Engineer: The target is the ribonuclease P protein component from Acidobacteriota: MPKSISLRKSQEFRTVYEKGKRLDGHFITVFVSPNHLDCHRLGITASRKVSLRAVDRNRLKRLIRETFRLSEIVVSSTEKRYDWVINVKRSLLKVKLADSLKDFQRLISCLAIEEESKTYQAGQEKP

The starting binder is a nanobody, with both chains numbered sequentially: QVQLVESGGGLVQAGGSLRLSCVVSGSISSDIDSGWYRQAPGKQRELVAAILFLGIKNYVDSVKGRFTISKDNAKKTVYLQMNSLKPEDTADYFCNLLDISDNVREVWGQGTQVTVSS

Structure prediction before any mutation:
């Protein structure tokens, strides 16, 4: 299981928002920034614009934590280690874990494909 | 119910090769993550390789270039080809399946031992 630690400080979130790559899904927006650590870190934002009810926002945060946990097979295979900030969208309110998982894994697979493409562009000595 | 049965483990000299097989029985959806994990004595279980439901293959750094994950949908079998084996690869190897259907379901096999002697 890959080691992951929560982002807690506002500055850590701001750094990821400002410098990170934005990946837009159907139910979530993921911001990722290389962290040069030996582990991934996760922060989750569920704003009052998504729901005014705290119970809803807490449920969505739990859903995203479970999504991230069950995505070890994707997250642990990235070459780099990242700080992750996941912003939930209003559309997440009406879906289940399977939809969240598919959305997240699609986004992360796109990130892995981009890293692979950059490797080919930089390494002209490969076949 | 879905069951996973691993085979192909054994004792092998360093530098050798093994091919692990994981046969899936039961009913599964088309949206499946499949993978291999391993656990050495006294250590936590760790990811080795995976095939995502979108078909992308992922490997941990320590096995890249040496291990290849593949699947045969007709035989409902997931394979791990392990080449250039090292003593550090000694572990119990477990097949894992994550069915990403309406009711997300994770299934584990019982494991197959791989021992790499120096």
């Amino acid at each position: 299981m890959p080691k992951s630690i929560s982002l807690r400080k506002s500055q850590e979130f701001r750094t990821v928002y400002e410098k990170g790559k934005r990946l837009d899904g159907h139910f979530i927006t993921v911001f990722v920034s290389p962290n040069h650590l030996d582990c991934h870190r996760l922060g989750i934002t569920a704003s009052r614009k998504v729901s005014l009810r705290a119970v809803d926002r807490n449920r969505l945060k739990r859903l995203i934590r479970e999504t991230f946990r069950l995505s070890e097979i994707v997250v642990s295979s990235t070459e780099k280690r990242y700080d992750w900030v996941i912003n939930v969208k209003r559309s997440l309110l009406k879906v289940k874990l399977a939809d969240s998982l598919k959305d997240f894994q699609r986004l992360i697979s796109c990130l892995a494909i981009e890293e692979e493409s950059k490797t080919y562009q930089a390494g002209q000595e490969k076949p | 119910q879905v069951q996973l049965v691993e085979s192909g483990g054994g004792l092998v000299q360093a530098g050798g090769s093994l091919r692990l097989s994981c046969v899936v029985s039961g009913s599964i959806s088309s949206d499946i993550d499949s993978g291999w994990y391993r656990q050495a004595p006294g250590k936590q279980r760790e990811l080795v390789a995976a095939i995502l439901f979108l078909g992308i293959k992922n490997y941990v750094d320590s096995v890249k270039g040496r291990f290849t994950i593949s699947k045969d949908n007709a035989k409902k079998t997931v394979y791990l080809q392990m080449n250039s084996l090292k003593p550090e690869d000694t572990a119990d190897y477990f097949c894992n399946l994550l069915d990403i259907s309406d009711n997300v379901r994770e299934v584990w096999g019982q494991g197959t031992q791989v021992t790499v002697s120096s």

Analyst: All structures and binding changes here are computer predictions, not laboratory measurements.

Engineer: Does L54Y+I100V in the binder help or hurt?

Analyst: It is predicted to hurt. In CDR2, L54 rests against target R106, and tyrosine adds hydrogen bonds to target S109 and the Q105 backbone. In CDR3, the shorter V100 keeps target K102 but loses L101. That lost packing may outweigh the new bonds, though neither replacement is tested alone.

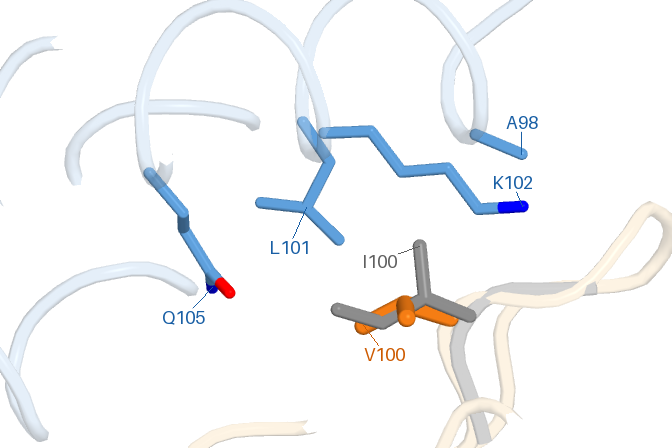
I100V near target L101 and K102, with the old side chain gray, the new one orange and target residues blue. Throughout, dashed lines are the polar contacts of just the one model drawn; the text goes by what most predictions agree on, which may be fewer bonds.

Engineer: Is I100L alone enhancing, neutral or detrimental?

Analyst: Neutral, by prediction. Leucine matches isoleucine in size and still reaches target L101 and K102, so the exact branching seems unimportant. The parent stays.

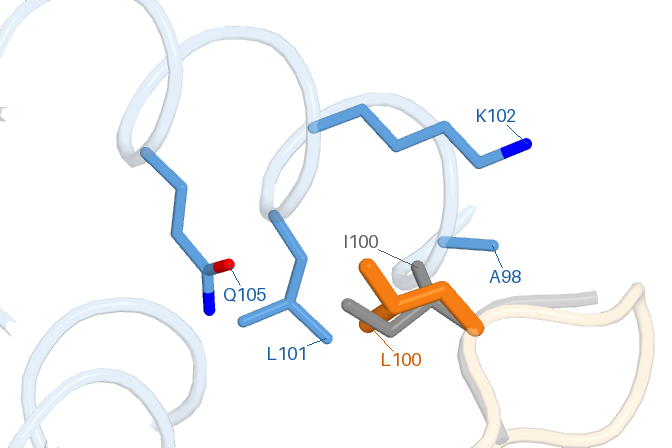
I100L beside target A98, L101, K102 and Q105.

Engineer: Does N58L strengthen binding?

Analyst: Yes, modelled binding is stronger. In CDR2, asparagine lies against target S77, while leucine also reaches V74. A nonpolar side chain probably suits this hydrophobic stretch of helix better than an amide. This variant becomes the parent.

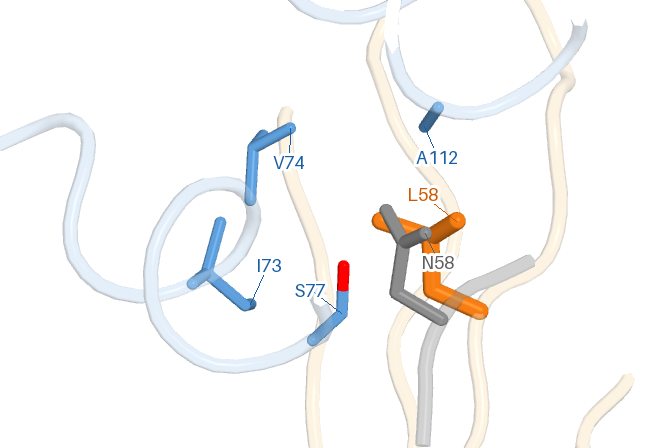
N58L beside target I73, V74 and S77.

Engineer: How does L98Q+S101E fare against that parent?

Analyst: Far worse in the prediction, with no reliable bound arrangement. In the parent's CDR3, L98 sits against target L70, and S101 only grazes target A98. Making a hydrophobic contact polar could be costly, but the added charge may also matter.

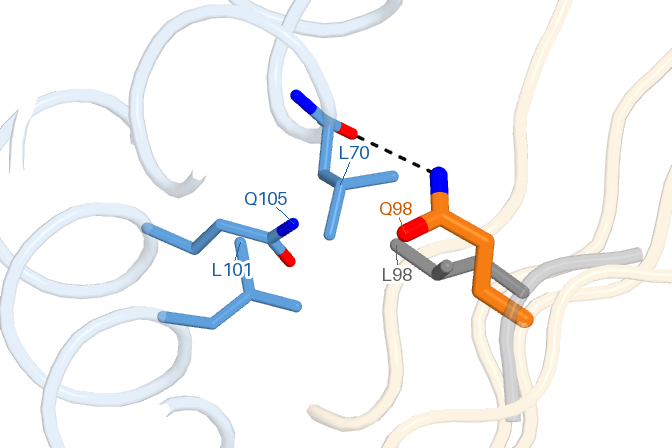
L98Q near target L70, L101 and Q105.

Engineer: Which way does binding move with D31E+D33G?

Analyst: Downward, as computed. In CDR1, E31 preserves the salt bridge that D31 makes with target K102. Glycine has no side chain to keep D33's hydrogen bond to target Q105, which is the likelier cause, though it also loosens the backbone.

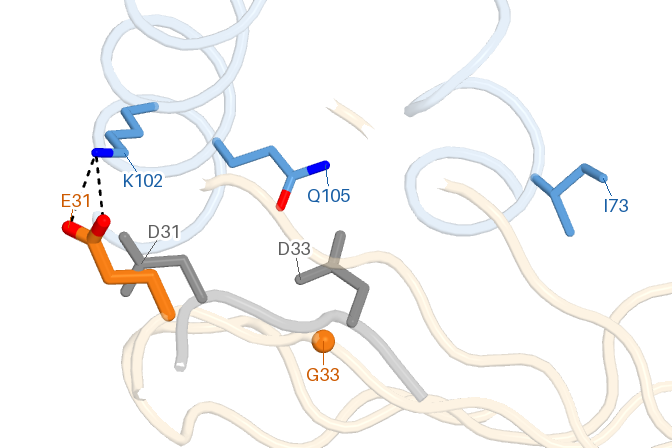
D31E+D33G near target I73, K102 and Q105.

Engineer: Does F53D+I100L help or hurt?

Analyst: It is expected to hurt badly. The F53 ring in CDR2 lies against target K102 and Q105, whereas aspartate finds no lasting contact. L100 gives up target A98, and the binder loses its contacts with target R106 and R69, despite a new salt bridge to target E79. Since I100L was neutral earlier, losing the ring probably matters most.

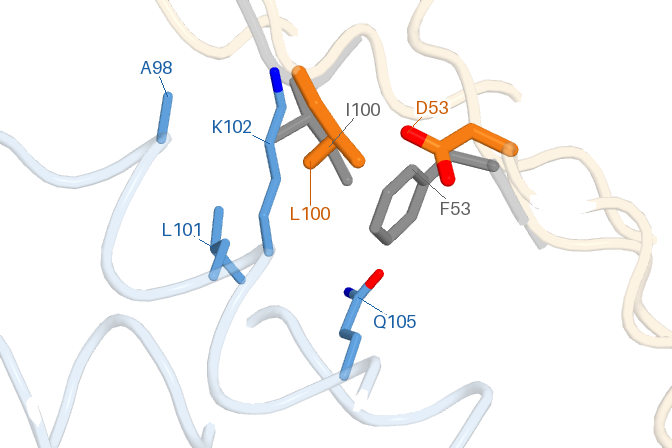
F53D+I100L near target A98, L101, K102 and Q105.

Engineer: How would you classify L54E+L98W?

Analyst: Strongly detrimental in the model, which finds no convincing complex. The two leucines normally meet target R106 and L70, respectively. Tryptophan may be too bulky beside L70, but the glutamate could share the blame.

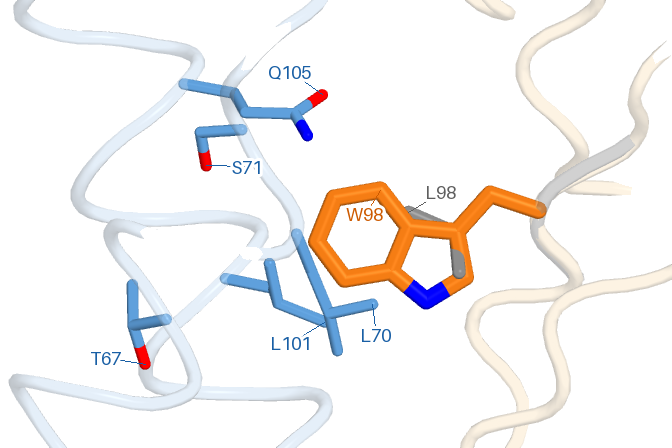
L98W laid onto the parent's pose, near target T67, L70 and S71.

Engineer: Does the binder's E106Q strengthen binding?

Analyst: No, predicted binding stays about the same. This CDR3 glutamate pairs with target R69 and touches L70. Glutamine drops the salt bridge and only brushes L70, so those contacts appear dispensable. The parent is unchanged.

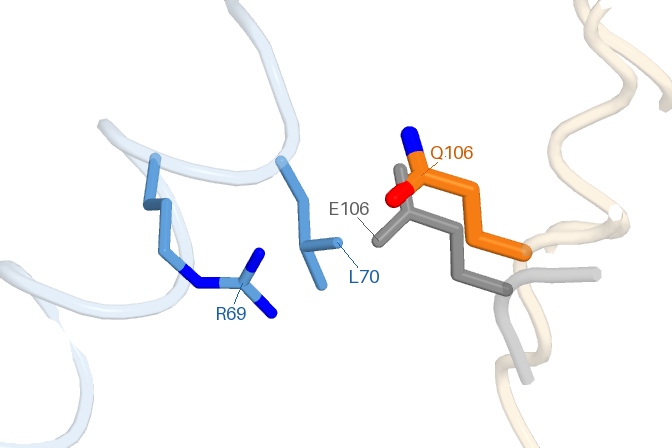
E106Q beside target R69 and L70.

Engineer: How does S34T+L52I compare with the parent?

Analyst: It is predicted to fare better and becomes the parent. Binder position 34 in CDR1 skims target I73 before and after, and position 52 in CDR2 stays against target V74. Binder D33 now meets target I73, while I56 leaves target I113 and the salt bridge to target R69 goes. These contacts do not clearly explain the gain, and neither replacement can take sole credit.

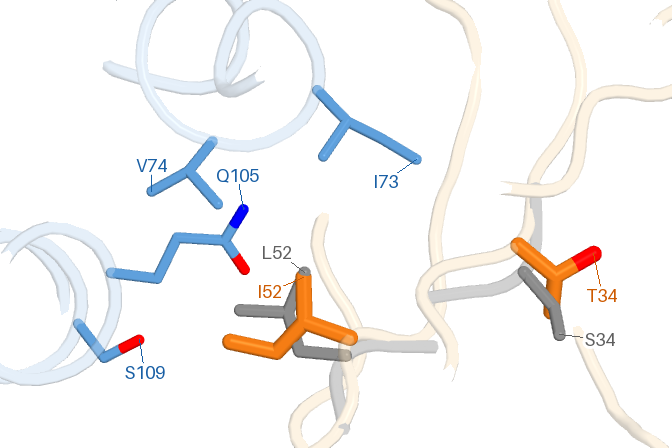
S34T+L52I near target I73, V74, Q105 and S109.

Engineer: Which direction does T34M take binding?

Analyst: Neither, according to the prediction. Methionine is longer than threonine yet makes just as little contact with target I73, so threonine stays.

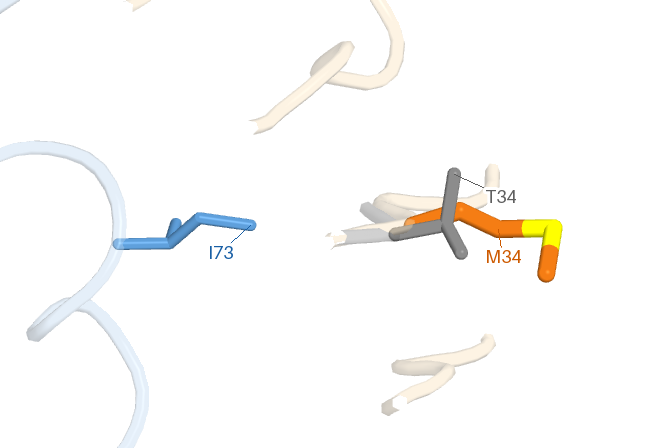
T34M beside target I73.

Engineer: Does T34M+I100L help or hurt?

Analyst: Neither, as modelled. M34 remains at the fringe of target I73, and L100 lets go of target A98 while holding L101 and K102. Those two look like the contacts that count at position 100.

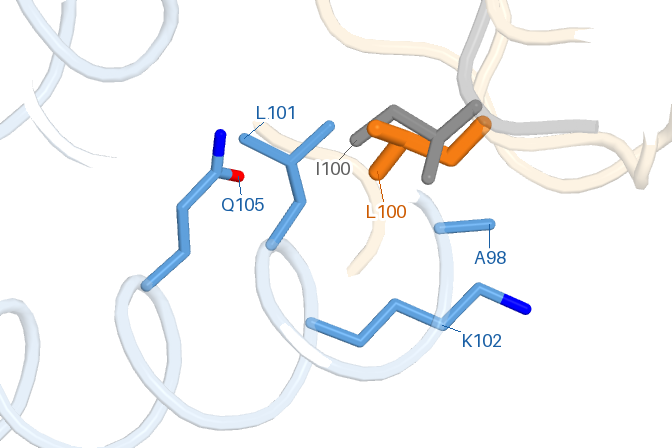
I100L with target A98, L101, K102 and Q105.

Engineer: Is L54E+L58I enhancing, neutral or detrimental?

Analyst: It is computed to be detrimental. I58 keeps leucine's contacts with target V74 and S77. E54 might seem a natural partner for target R106, yet it forms no salt bridge and largely loses leucine's packing. That suggests a preference for nonpolar contact there, although the changed shape at 58 could contribute.

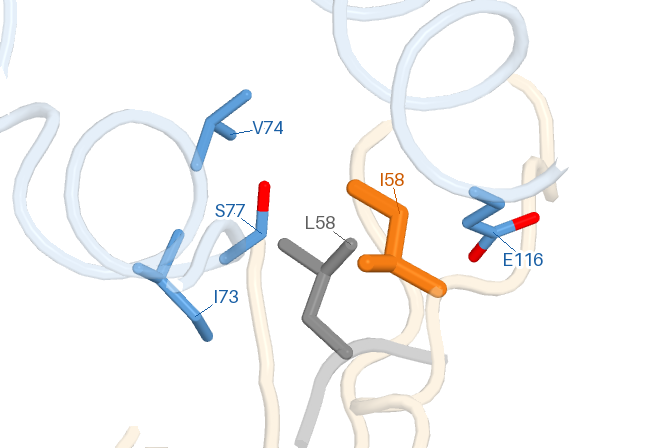
L58I near target I73, V74 and S77.

Engineer: Does K57L+I100L strengthen binding?

Analyst: No, expected binding is about level. Neither lysine nor leucine at CDR2 position 57 holds a contact with the target, and L100 again keeps target L101 and K102 without A98. Neither is carried forward.

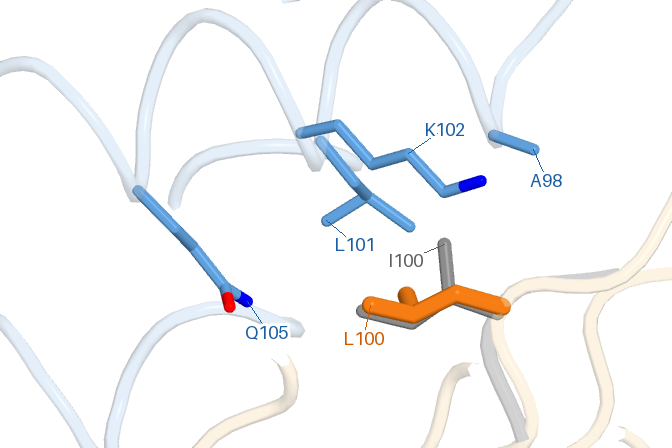
I100L among target A98, L101, K102 and Q105.

Engineer: How does D33Y+L98S fare?

Analyst: Far worse by prediction, with no dependable placement on the target. The parent's D33 touches target I73 and hydrogen-bonds to Q105, while its L98 covers target L70. Tyrosine may crowd the first site and serine may leave the second unfilled, but their effects cannot be separated.

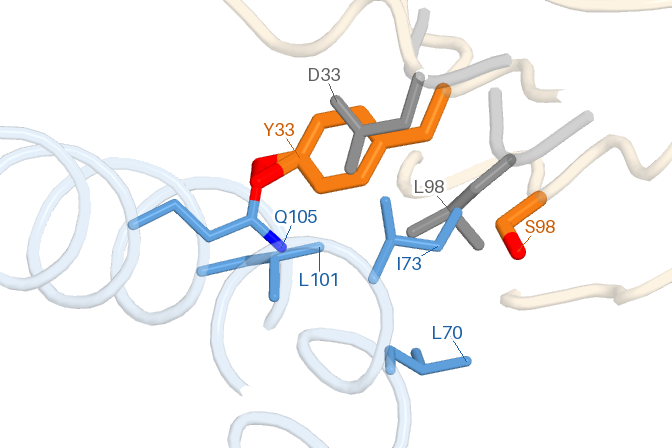
D33Y+L98S near target L70, I73, L101 and Q105.

Engineer: Which way does D31L shift binding?

Analyst: Downward in the model. Leucine cannot form aspartate's salt bridge and hardly reaches target K102, and binder I52 also slips off target V74. Salt bridges appear at target E72 and R69 without making up the loss. This round suggests that the negative charge at 31 is useful.

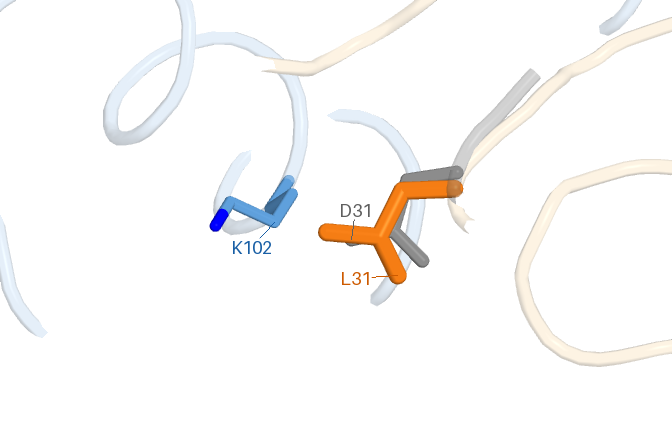
D31L beside target K102.

Engineer: Does D31E+F53D help or hurt?

Analyst: It is predicted to hurt greatly, leaving no trustworthy complex. The parent meets target K102 with both D31's charge and F53's ring, which also contacts target Q105. E31 kept the salt bridge earlier, whereas both rounds with F53D fall sharply, so the missing ring is the stronger suspect.

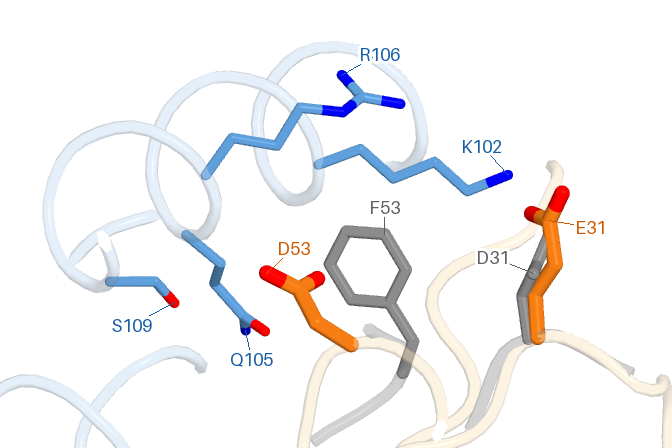
D31E+F53D laid onto the parent's pose, near target K102, Q105 and R106.

Engineer: Which design is best overall?

Analyst: The one carrying S34T+L52I+N58L. Its predicted binding is far better than the start's, with moderate confidence in the interface. Its sequence is: QVQLVESGGGLVQAGGSLRLSCVVSGSISSDIDTGWYRQAPGKQRELVAAIIFLGIKLYVDSVKGRFTISKDNAKKTVYLQMNSLKPEDTADYFCNLLDISDNVREVWGQGTQVTVSS

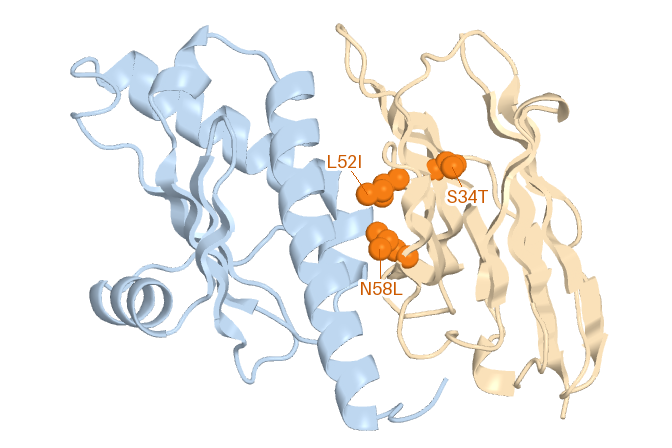
The whole final complex, with the target pale blue, the binder pale orange and side chains that differ from the start as orange spheres.

Engineer: What does this target want from a binder?

Analyst: The predictions favor nonpolar coverage of two helical patches. On target L70, I73, V74 and S77, that means binder L98, I52 and L58, supported by L47 and A50. The patch from target L97 to R106 takes V104, isoleucine or leucine at 100, a ring at 53 and leucine at 54. Two polar contacts complete it: an acid at binder 31 for target K102, and D33 for target Q105.

The predictions argue against removing those polar contacts or putting acids at 53 or 54 simply because basic target residues are nearby. Every variant replacing L98 also does much worse, though each carries a second change. Binder positions 34, 57 and 106 appear to tolerate the alternatives tried.